Nanobody substitutions against a thiol:disulfide interchange protein

The target is a thiol:disulfide interchange protein from Pseudomonadota: MNVRKWLGLAGVLVALAAGTAFAQGRNATYKPLAKPQAVESGDKIEVVEFFWYGCSHCFDLEPQLHKWVARLPKDVEFRRIPAVPTERWMAGARTFYTLEALGLLDRLHGEVFDAIHLSHVNLMDEKTQLDWMAGKGVDRAKYADAWKSFSVQSKTRRAVQQTQAYDISGVPTLVVDGKYQTSVSMTGSHEALLKTLDELIARARAERPKKK

The starting nanobody, numbered sequentially rather than by an antibody scheme: EVQLVESGGGLVQPGGSLRLSCAASGVTSDSYLMGWFRQAPGKGREFVATHYNSKSSSRTNYADSVKGRFTISRDNAGNSVYLQMNSLRAEDTAVYYCLFVESKDPNSFFDREYWGQGTQVTVSS

In silico complex, binder last:
Amino acid sequence: MNVRKWLGLAGVLVALAAGTAFAQGRNATYKPLAKPQAVESGDKIEVVEFFWYGCSHCFDLEPQLHKWVARLPKDVEFRRIPAVPTERWMAGARTFYTLEALGLLDRLHGEVFDAIHLSHVNLMDEKTQLDWMAGKGVDRAKYADAWKSFSVQSKTRRAVQQTQAYDISGVPTLVVDGKYQTSVSMTGSHEALLKTLDELIARARAERPKKK
Amino acid sequence: EVQLVESGGGLVQPGGSLRLSCAASGVTSDSYLMGWFRQAPGKGREFVATHYNSKSSSRTNYADSVKGRFTISRDNAGNSVYLQMNSLRAEDTAVYYCLFVESKDPNSFFDREYWGQGTQVTVSS
């Protein structure tokens, strides 16, 4: 085969991968993941939020992110992964998956944030969490069973692995189609973040093979 | 370092009013929670009212037991929070503590909380 074509292609690929990430990285509004991740949304473009219930910046983003998610086109799927970079964050992730298992995320996801950030409730304490959930009309035994279930514990452990695989170093971090990550700190504002997400979705749509 | 100065406690008859004040100095964070917790004798510290402030959010929250009677407010020029307590009841008797919570790192969390020394509120005939 033509050695000159292979050297040119190899040079372009290396320059594109290194050049786009690092040449623009100081003030870039997004960056590619070092290792692209498999999309779990099938044919839809995936947007993932890595978050932690204890994060005030995640709390601040929630109202605008919620509205933005409600306006997403049908070919985009939004999902959340509770980040676990250290053991201290494990309780937040377990809480998220327990609410998911009980079908309570739509009602209680925002209320967990409010309890932590407006009422200063220590939801990392298991007894406090059970009492708080009971106050929200959640059956104690049902919650405790889900909390201890193999399914919730397995998903919580998977969140640890995903936090590492996506190279998450801060929250909230948003990842488009397993390829591009962005954050409020990279974009400078919530409005700029949402605009960057729209641009990355359009880029990911163009990069995907055409659908039938 | 954040320092908190509380004032406004005292003795009042049932149905009376008090106004608590808490001034925070040394604040360097854009995002913080300020407010009031209370501790009655033989009980744990309980939430009363808070004001959350950030560049994108300004929100108040109240315990159900004080809604409609207590009002939290904030000095727009400074880092002071006030608790106007109306229609006081015997069960409002407690030591009231000012809380200040801040994060300095945009990717960090509640990494510093500060409590005042407390001010006694006594509702008694």

Nothing here is measured in an assay; all structures and effects on binding are computed predictions.

Problem: In the binder's CDR3, Glu113 hydrogen-bonds to target His120. What does Glu113Thr do?

Solution: Predicted binding is about the same, and the starting design remains the incumbent, the best design so far. The shorter threonine only grazes target His120, which suggests that the hydrogen bond contributes little.

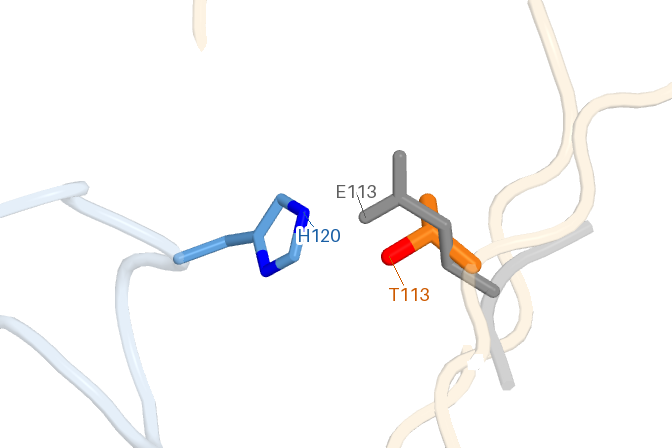
Glu113Thr beside target His120, with the old side chain in gray, the new one in orange and the target in blue. In every panel, a dashed line is a polar contact in that particular model; some don't hold up in repeat predictions, and the text doesn't count them.

Problem: Binder Ser31 in CDR1 brushes target Ser56, while binder Tyr52 in CDR2 rests against target Phe59, Asp60 and Leu118 and hydrogen-bonds to that aspartate. How does Ser31Tyr/Tyr52Ile fare?

Solution: Predicted binding is much weaker, and the pair is dropped. The complex cannot be modelled reliably. Isoleucine lacks the ring and hydroxyl that Tyr52 uses, a plausible cause, but added bulk at position 31 could also matter.

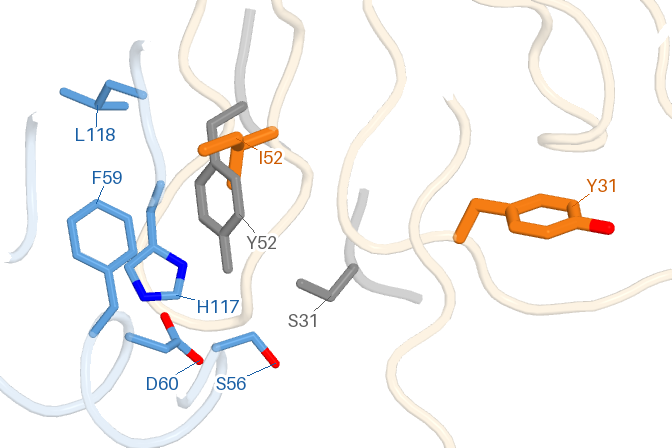
Ser31Tyr/Tyr52Ile with target Ser56, Phe59, Asp60, His117 and Leu118.

Problem: Arg59 in the binder's CDR2 forms a salt bridge with target Asp114 and lies against target Phe59 and Leu118. What follows from Arg59Met?

Solution: The substitution is predicted to diminish binding, so arginine stays. Methionine keeps the nonpolar contacts but cannot form the salt bridge, and binder Tyr52 loses its packing against target Asp60. The charge pairing probably supplies something that packing alone does not.

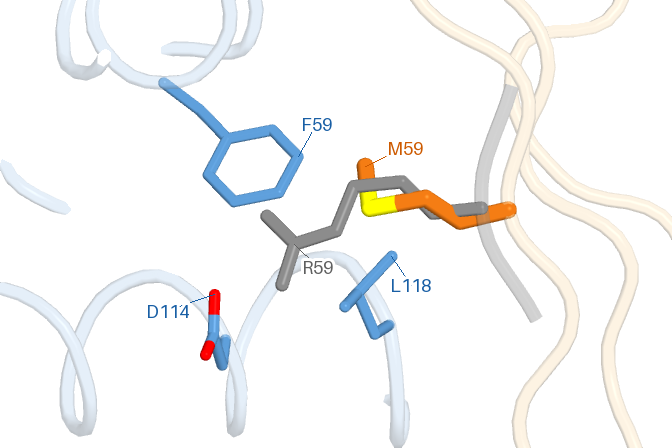
Arg59Met with target Phe59, Asp114 and Leu118.

Problem: This step returns to binder Glu113, the hydrogen-bond partner of target His120. What is the effect of Glu113His?

Solution: Predicted binding is weaker, and glutamate is retained. The new histidine leans on target His120 without the hydrogen bond, and the backbone of binder Phe109 gains a hydrogen bond to target Arg88. Since threonine gives up the His120 bond at no evident cost, the trouble may be the fit of the bulkier ring, though the contacts do not settle this.

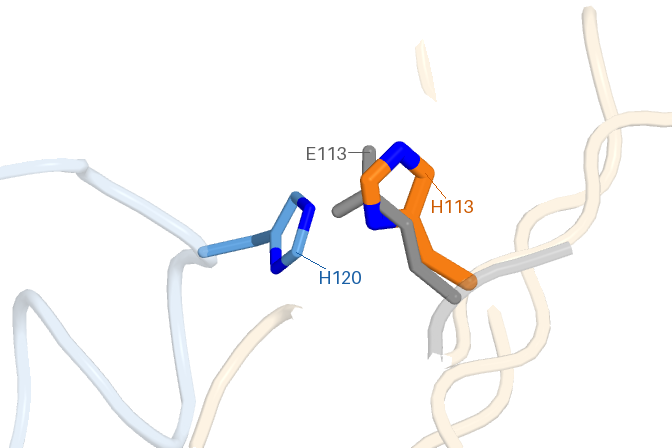
Glu113His next to target His120.

Problem: Binder Leu33 in CDR1 sits against target His117 and Leu118, and binder Leu99 in CDR3 against target His120. What happens with Leu33Lys/Leu99Asn?

Solution: The pair is predicted to diminish binding sharply, and both leucines stay. No dependable bound arrangement emerges. Burying a charge and a polar amide where leucines sit is probably costly, but this step cannot apportion the loss.

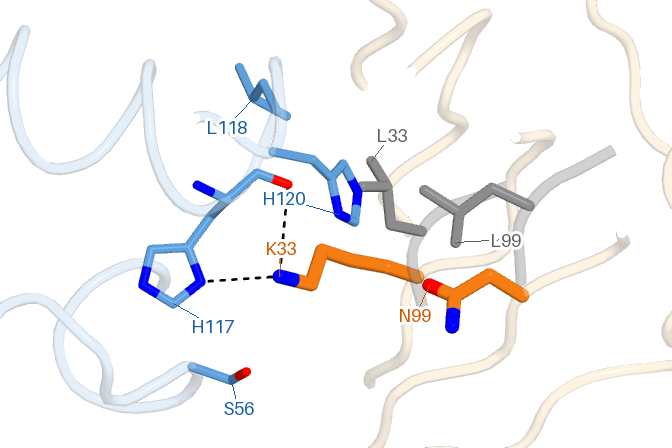
Leu33Lys/Leu99Asn with target Ser56, His117, Leu118 and His120.

Problem: Binder Thr50 in CDR2 hydrogen-bonds to the backbone of target Leu118, and binder Leu33 contacts target His117 and Leu118. How does Leu33Tyr/Thr50Ser compare with the incumbent?

Solution: Its predicted binding is far weaker, and it is set aside. Serine keeps the backbone hydrogen bond. Tyrosine keeps leucine's contacts, reaches target His120 and also bonds to the Leu118 backbone, while binder Phe47 gains contact with that target leucine. These added contacts do not explain the loss; a busier interface need not be a better one.

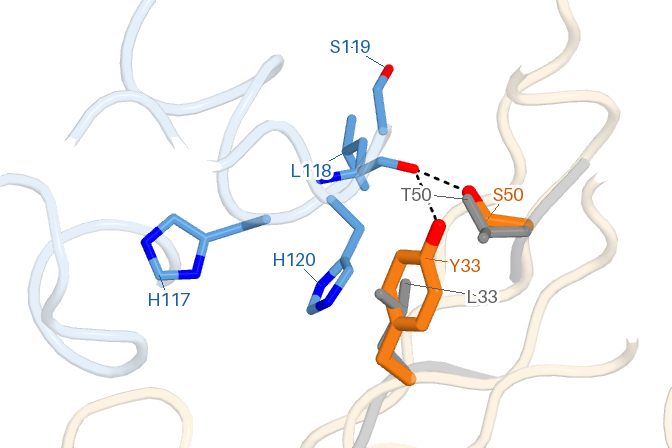
Leu33Tyr/Thr50Ser with target His117, Leu118, Ser119 and His120.

Problem: Leu33Tyr now comes alone, replacing the binder leucine that lies against target His117 and Leu118. What is the result?

Solution: Predicted binding is again far weaker, so the incumbent stands. This time the binder cannot be placed with confidence. The tyrosine is enough to cause a large loss without Thr50Ser, perhaps because its large, polar-tipped ring suits this spot less well than a compact aliphatic side chain.

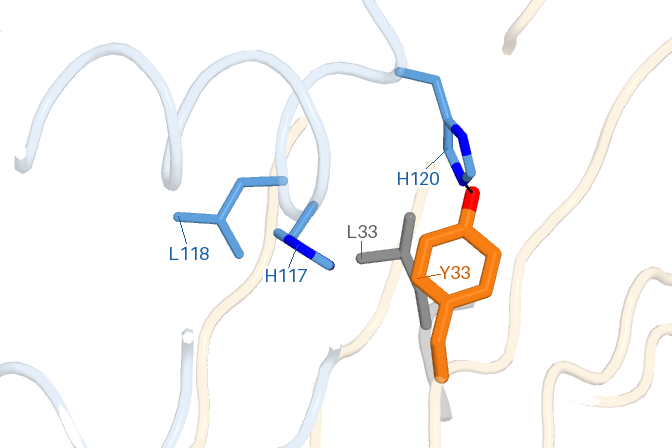
Leu33Tyr with target His117, Leu118 and His120.

Problem: Ser31 in the binder's CDR1 makes only glancing contact with target Ser56. What does Ser31Thr do?

Solution: It is predicted to boost binding, and the Thr31 design becomes the incumbent on which the next step builds. Threonine touches target Ser56 just as lightly, so the contacts offer no explanation. Its extra methyl group might help steady the loop.

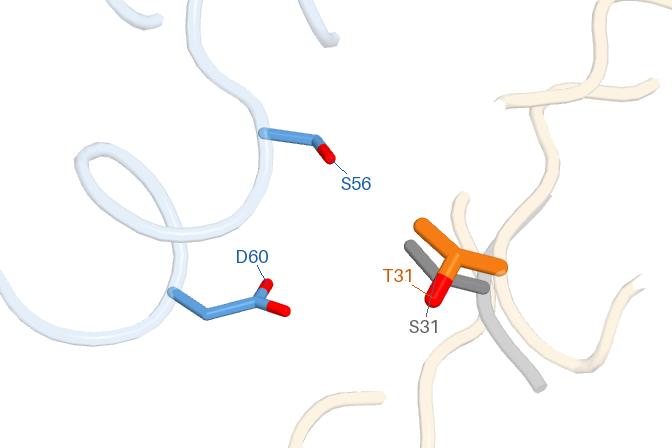
Ser31Thr with target Ser56 and Asp60.

Problem: Binder Arg59 pairs with target Asp114 and contacts target Phe59 and Leu118, while binder Pro106 in CDR3 rests on target His57. How does Arg59Tyr/Pro106Asn turn out?

Solution: Much weaker binding is predicted, and neither substitution is kept. There is no trustworthy structure to inspect. Losing the salt bridge probably contributes, as with methionine, and removing proline may loosen CDR3, but the effects are not separated.

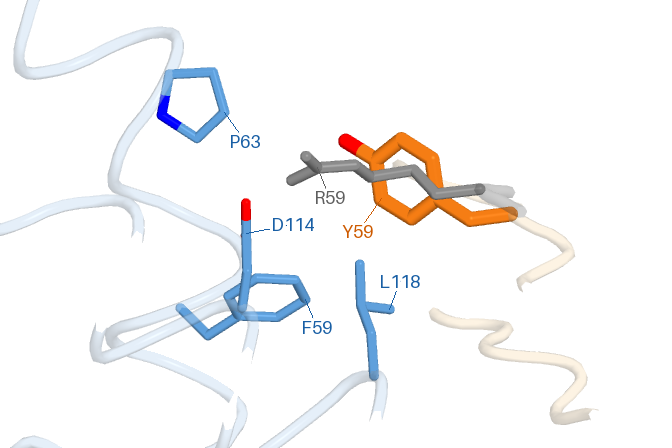
Arg59Tyr with target Phe59, Pro63, Asp114 and Leu118.

Problem: Binder Tyr52 lies against target Phe59, Asp60 and Leu118, with a hydrogen bond to the aspartate. What comes of Tyr52Pro?

Solution: The substitution is predicted to diminish binding greatly, and tyrosine remains. The variant's position on the target is uncertain. Like isoleucine, proline offers neither an aromatic face nor a hydroxyl, and it may also distort the CDR2 backbone.

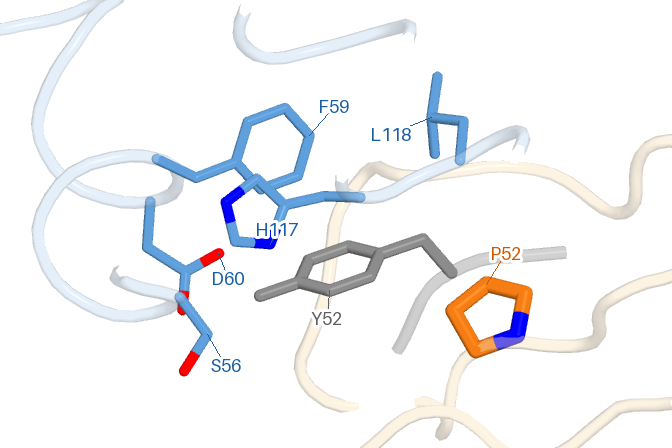
Tyr52Pro with target Ser56, Phe59, Asp60, His117 and Leu118.

Problem: In the incumbent, binder Leu33 contacts target His117, Leu118 and His120, and binder Ser54 in CDR2 hydrogen-bonds to target Asp60. What is the effect of Leu33Glu/Ser54Thr?

Solution: Predicted binding is far weaker, and the pair is discarded. No reliable complex is obtained. A carboxylate against target Leu118 is the likelier culprit, in line with the other variants that put polar groups at position 33, although Ser54Thr is not tested alone.

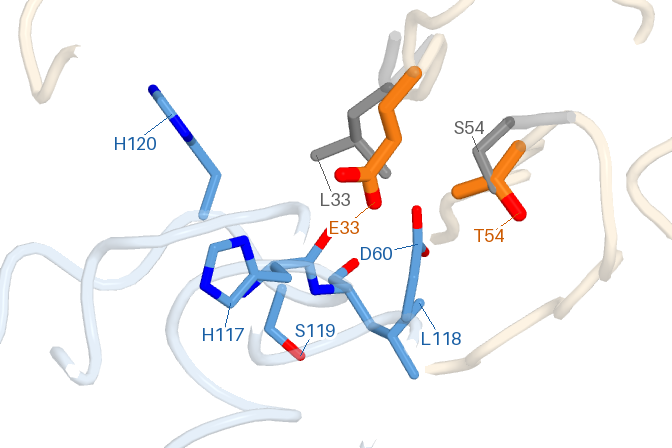
Leu33Glu/Ser54Thr laid onto the earlier design's pose, with target Asp60, His117, Leu118, Ser119 and His120.

Problem: Phe110 in the binder's CDR3 has no consistent contact with the target. What happens with Phe110Asp?

Solution: Predicted binding is essentially unchanged, and the incumbent keeps phenylalanine. Aspartate finds no steady partner either, although binder Asn107 gains a hydrogen bond to the backbone of target Val171. A side chain so little engaged can apparently change character without much consequence.

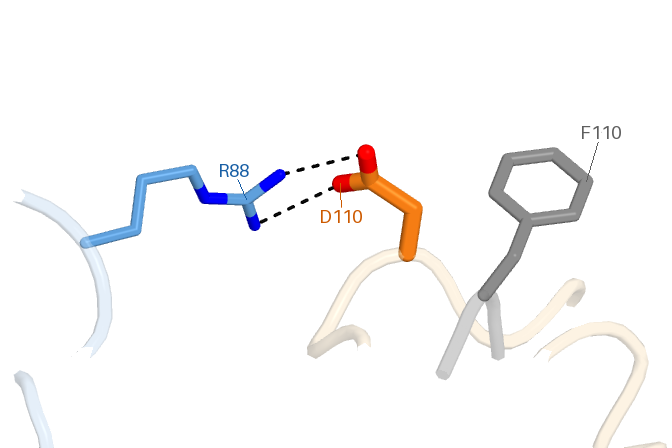
Phe110Asp with target Arg88.

Problem: Also in CDR3, binder Asn107 has no steady target partner, while binder Phe109 leans on target Trp52. How does Asn107Leu/Phe109Gln fare?

Solution: The pair leaves predicted binding about level and is not carried forward. Leucine meets target Trp89, and glutamine lies against target Gly54 and Ile116, with a hydrogen bond between its backbone and that of the glycine. The new contacts may simply offset the lost aromatic one.

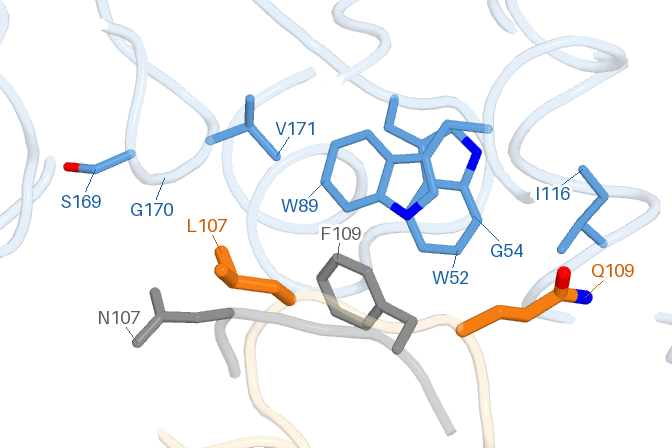
Asn107Leu/Phe109Gln, with the old binder laid onto the new pose, near target Trp52, Gly54, Trp89 and Ile116.

Problem: The binder's own Ser56, in CDR2, skims target Asp60 and His190, and binder Phe110 has no regular partner. What follows from Ser56Tyr/Phe110Asp?

Solution: Predicted binding is weaker, so the incumbent holds. Tyrosine settles against target Asp60 and His190, and aspartate forms a salt bridge with target Arg88. Elsewhere, packing is lost between binder Leu33 and target Leu118, binder Arg59 and target Phe59, and binder Val101 and target His120. Because Phe110Asp alone is neutral, the tyrosine or the combination probably shifts the binder away from its central contacts.

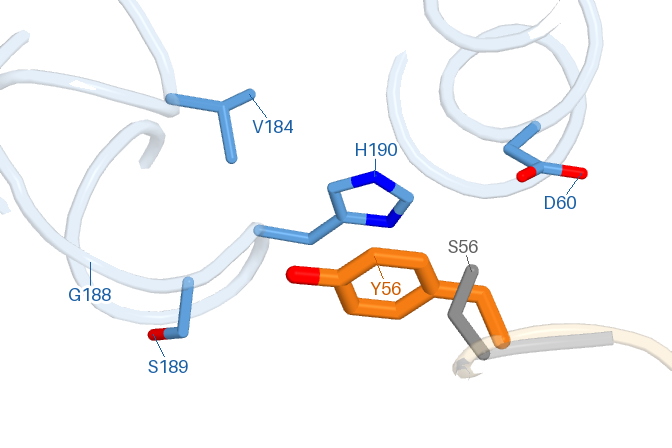
Ser56Tyr with target Asp60, Val184, Gly188, Ser189 and His190.

Problem: Binder Arg59 bridges to target Asp114 while lying along target Phe59 and Leu118. What does Arg59Leu do?

Solution: It is predicted to diminish binding severely and is rejected. The modelled placement is unreliable. Leucine, like methionine and tyrosine, cannot form the salt bridge, and its shorter, branched shape may imitate arginine's long stem less well than methionine does.

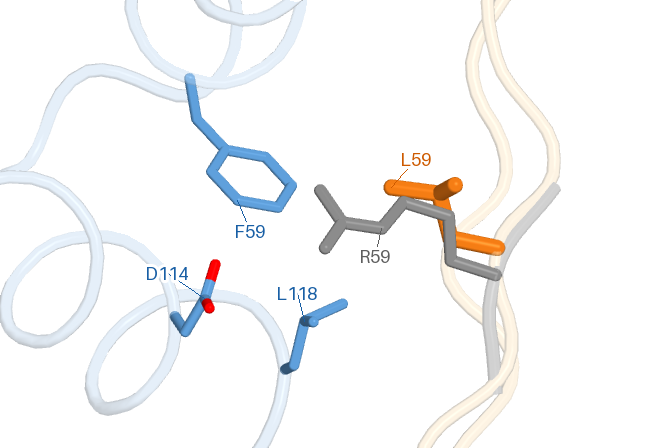
Arg59Leu with target Phe59, Asp114 and Leu118.

Problem: In CDR3, binder Ser103 lightly touches target Ser56, and binder Phe109 rests on target Trp52. How does Ser103Val/Phe109Ile compare with the incumbent?

Solution: Predicted binding is stronger, and both substitutions are kept. Valine still only brushes target Ser56, while isoleucine sits against target Gly54 and His117. The backbone of binder Pro106 gains hydrogen bonds to target Ser56, including to its backbone, and binder Asn107 now contacts target Trp52. The two beta-branched residues may seat the loop more snugly, but neither can be credited alone.

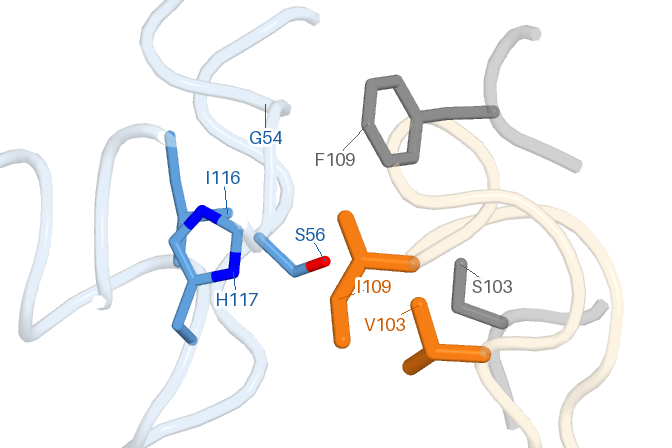
Ser103Val/Phe109Ile, with the old binder laid onto the new pose, near target Gly54, Ser56, Ile116 and His117.

The best design overall carries Ser31Thr/Ser103Val/Phe109Ile. Its interface is modelled with confidence, and its predicted binding is far stronger than that of the starting nanobody.

Its sequence: EVQLVESGGGLVQPGGSLRLSCAASGVTSDTYLMGWFRQAPGKGREFVATHYNSKSSSRTNYADSVKGRFTISRDNAGNSVYLQMNSLRAEDTAVYYCLFVEVKDPNSIFDREYWGQGTQVTVSS

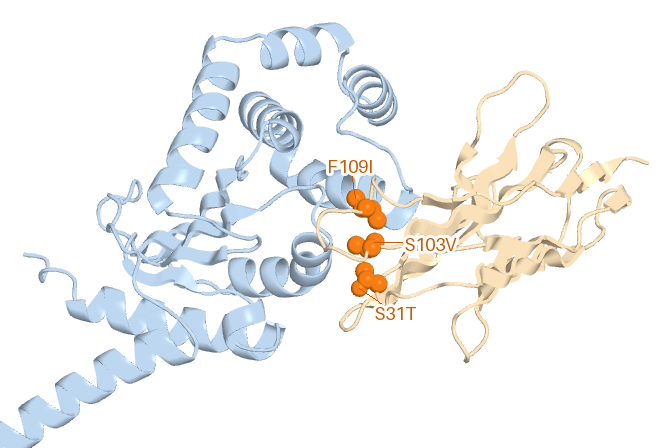
The whole final complex, with the target in pale blue, the binder in pale orange and the side chains of Ser31Thr/Ser103Val/Phe109Ile as orange spheres.

The predictions favor a binder that preserves its hold on the target's His117 to His120 stretch and on the neighboring Phe59, Asp60 and Asp114. At binder position 33 that means a compact nonpolar side chain, leucine, against target His117, Leu118 and His120. At binder position 52 it means tyrosine, with a ring for target Phe59 and Leu118 and a hydroxyl for target Asp60. At binder position 59 it means arginine, which combines a long stem with a positive charge for target Asp114. Around these, binder Thr50, Ser54 and Asn61 supply hydrogen bonds, and binder Leu99 and Val101 cover target His120, though their individual contributions are untested.

The predicted gains come from modest, beta-branched side chains on the binder: threonine at 31, and valine at 103 together with isoleucine at 109. Binder position 113 tolerates threonine but not histidine, and position 110 tolerates aspartate before the CDR3 substitutions, although in the final design Phe110 lies against target Ile116, Asn122 and Met124. The predictions argue against charged or bulky aromatic residues at binder position 33, removing the tyrosine at 52, neutralizing 59, and gaining contacts at the edge of the interface at the expense of its center.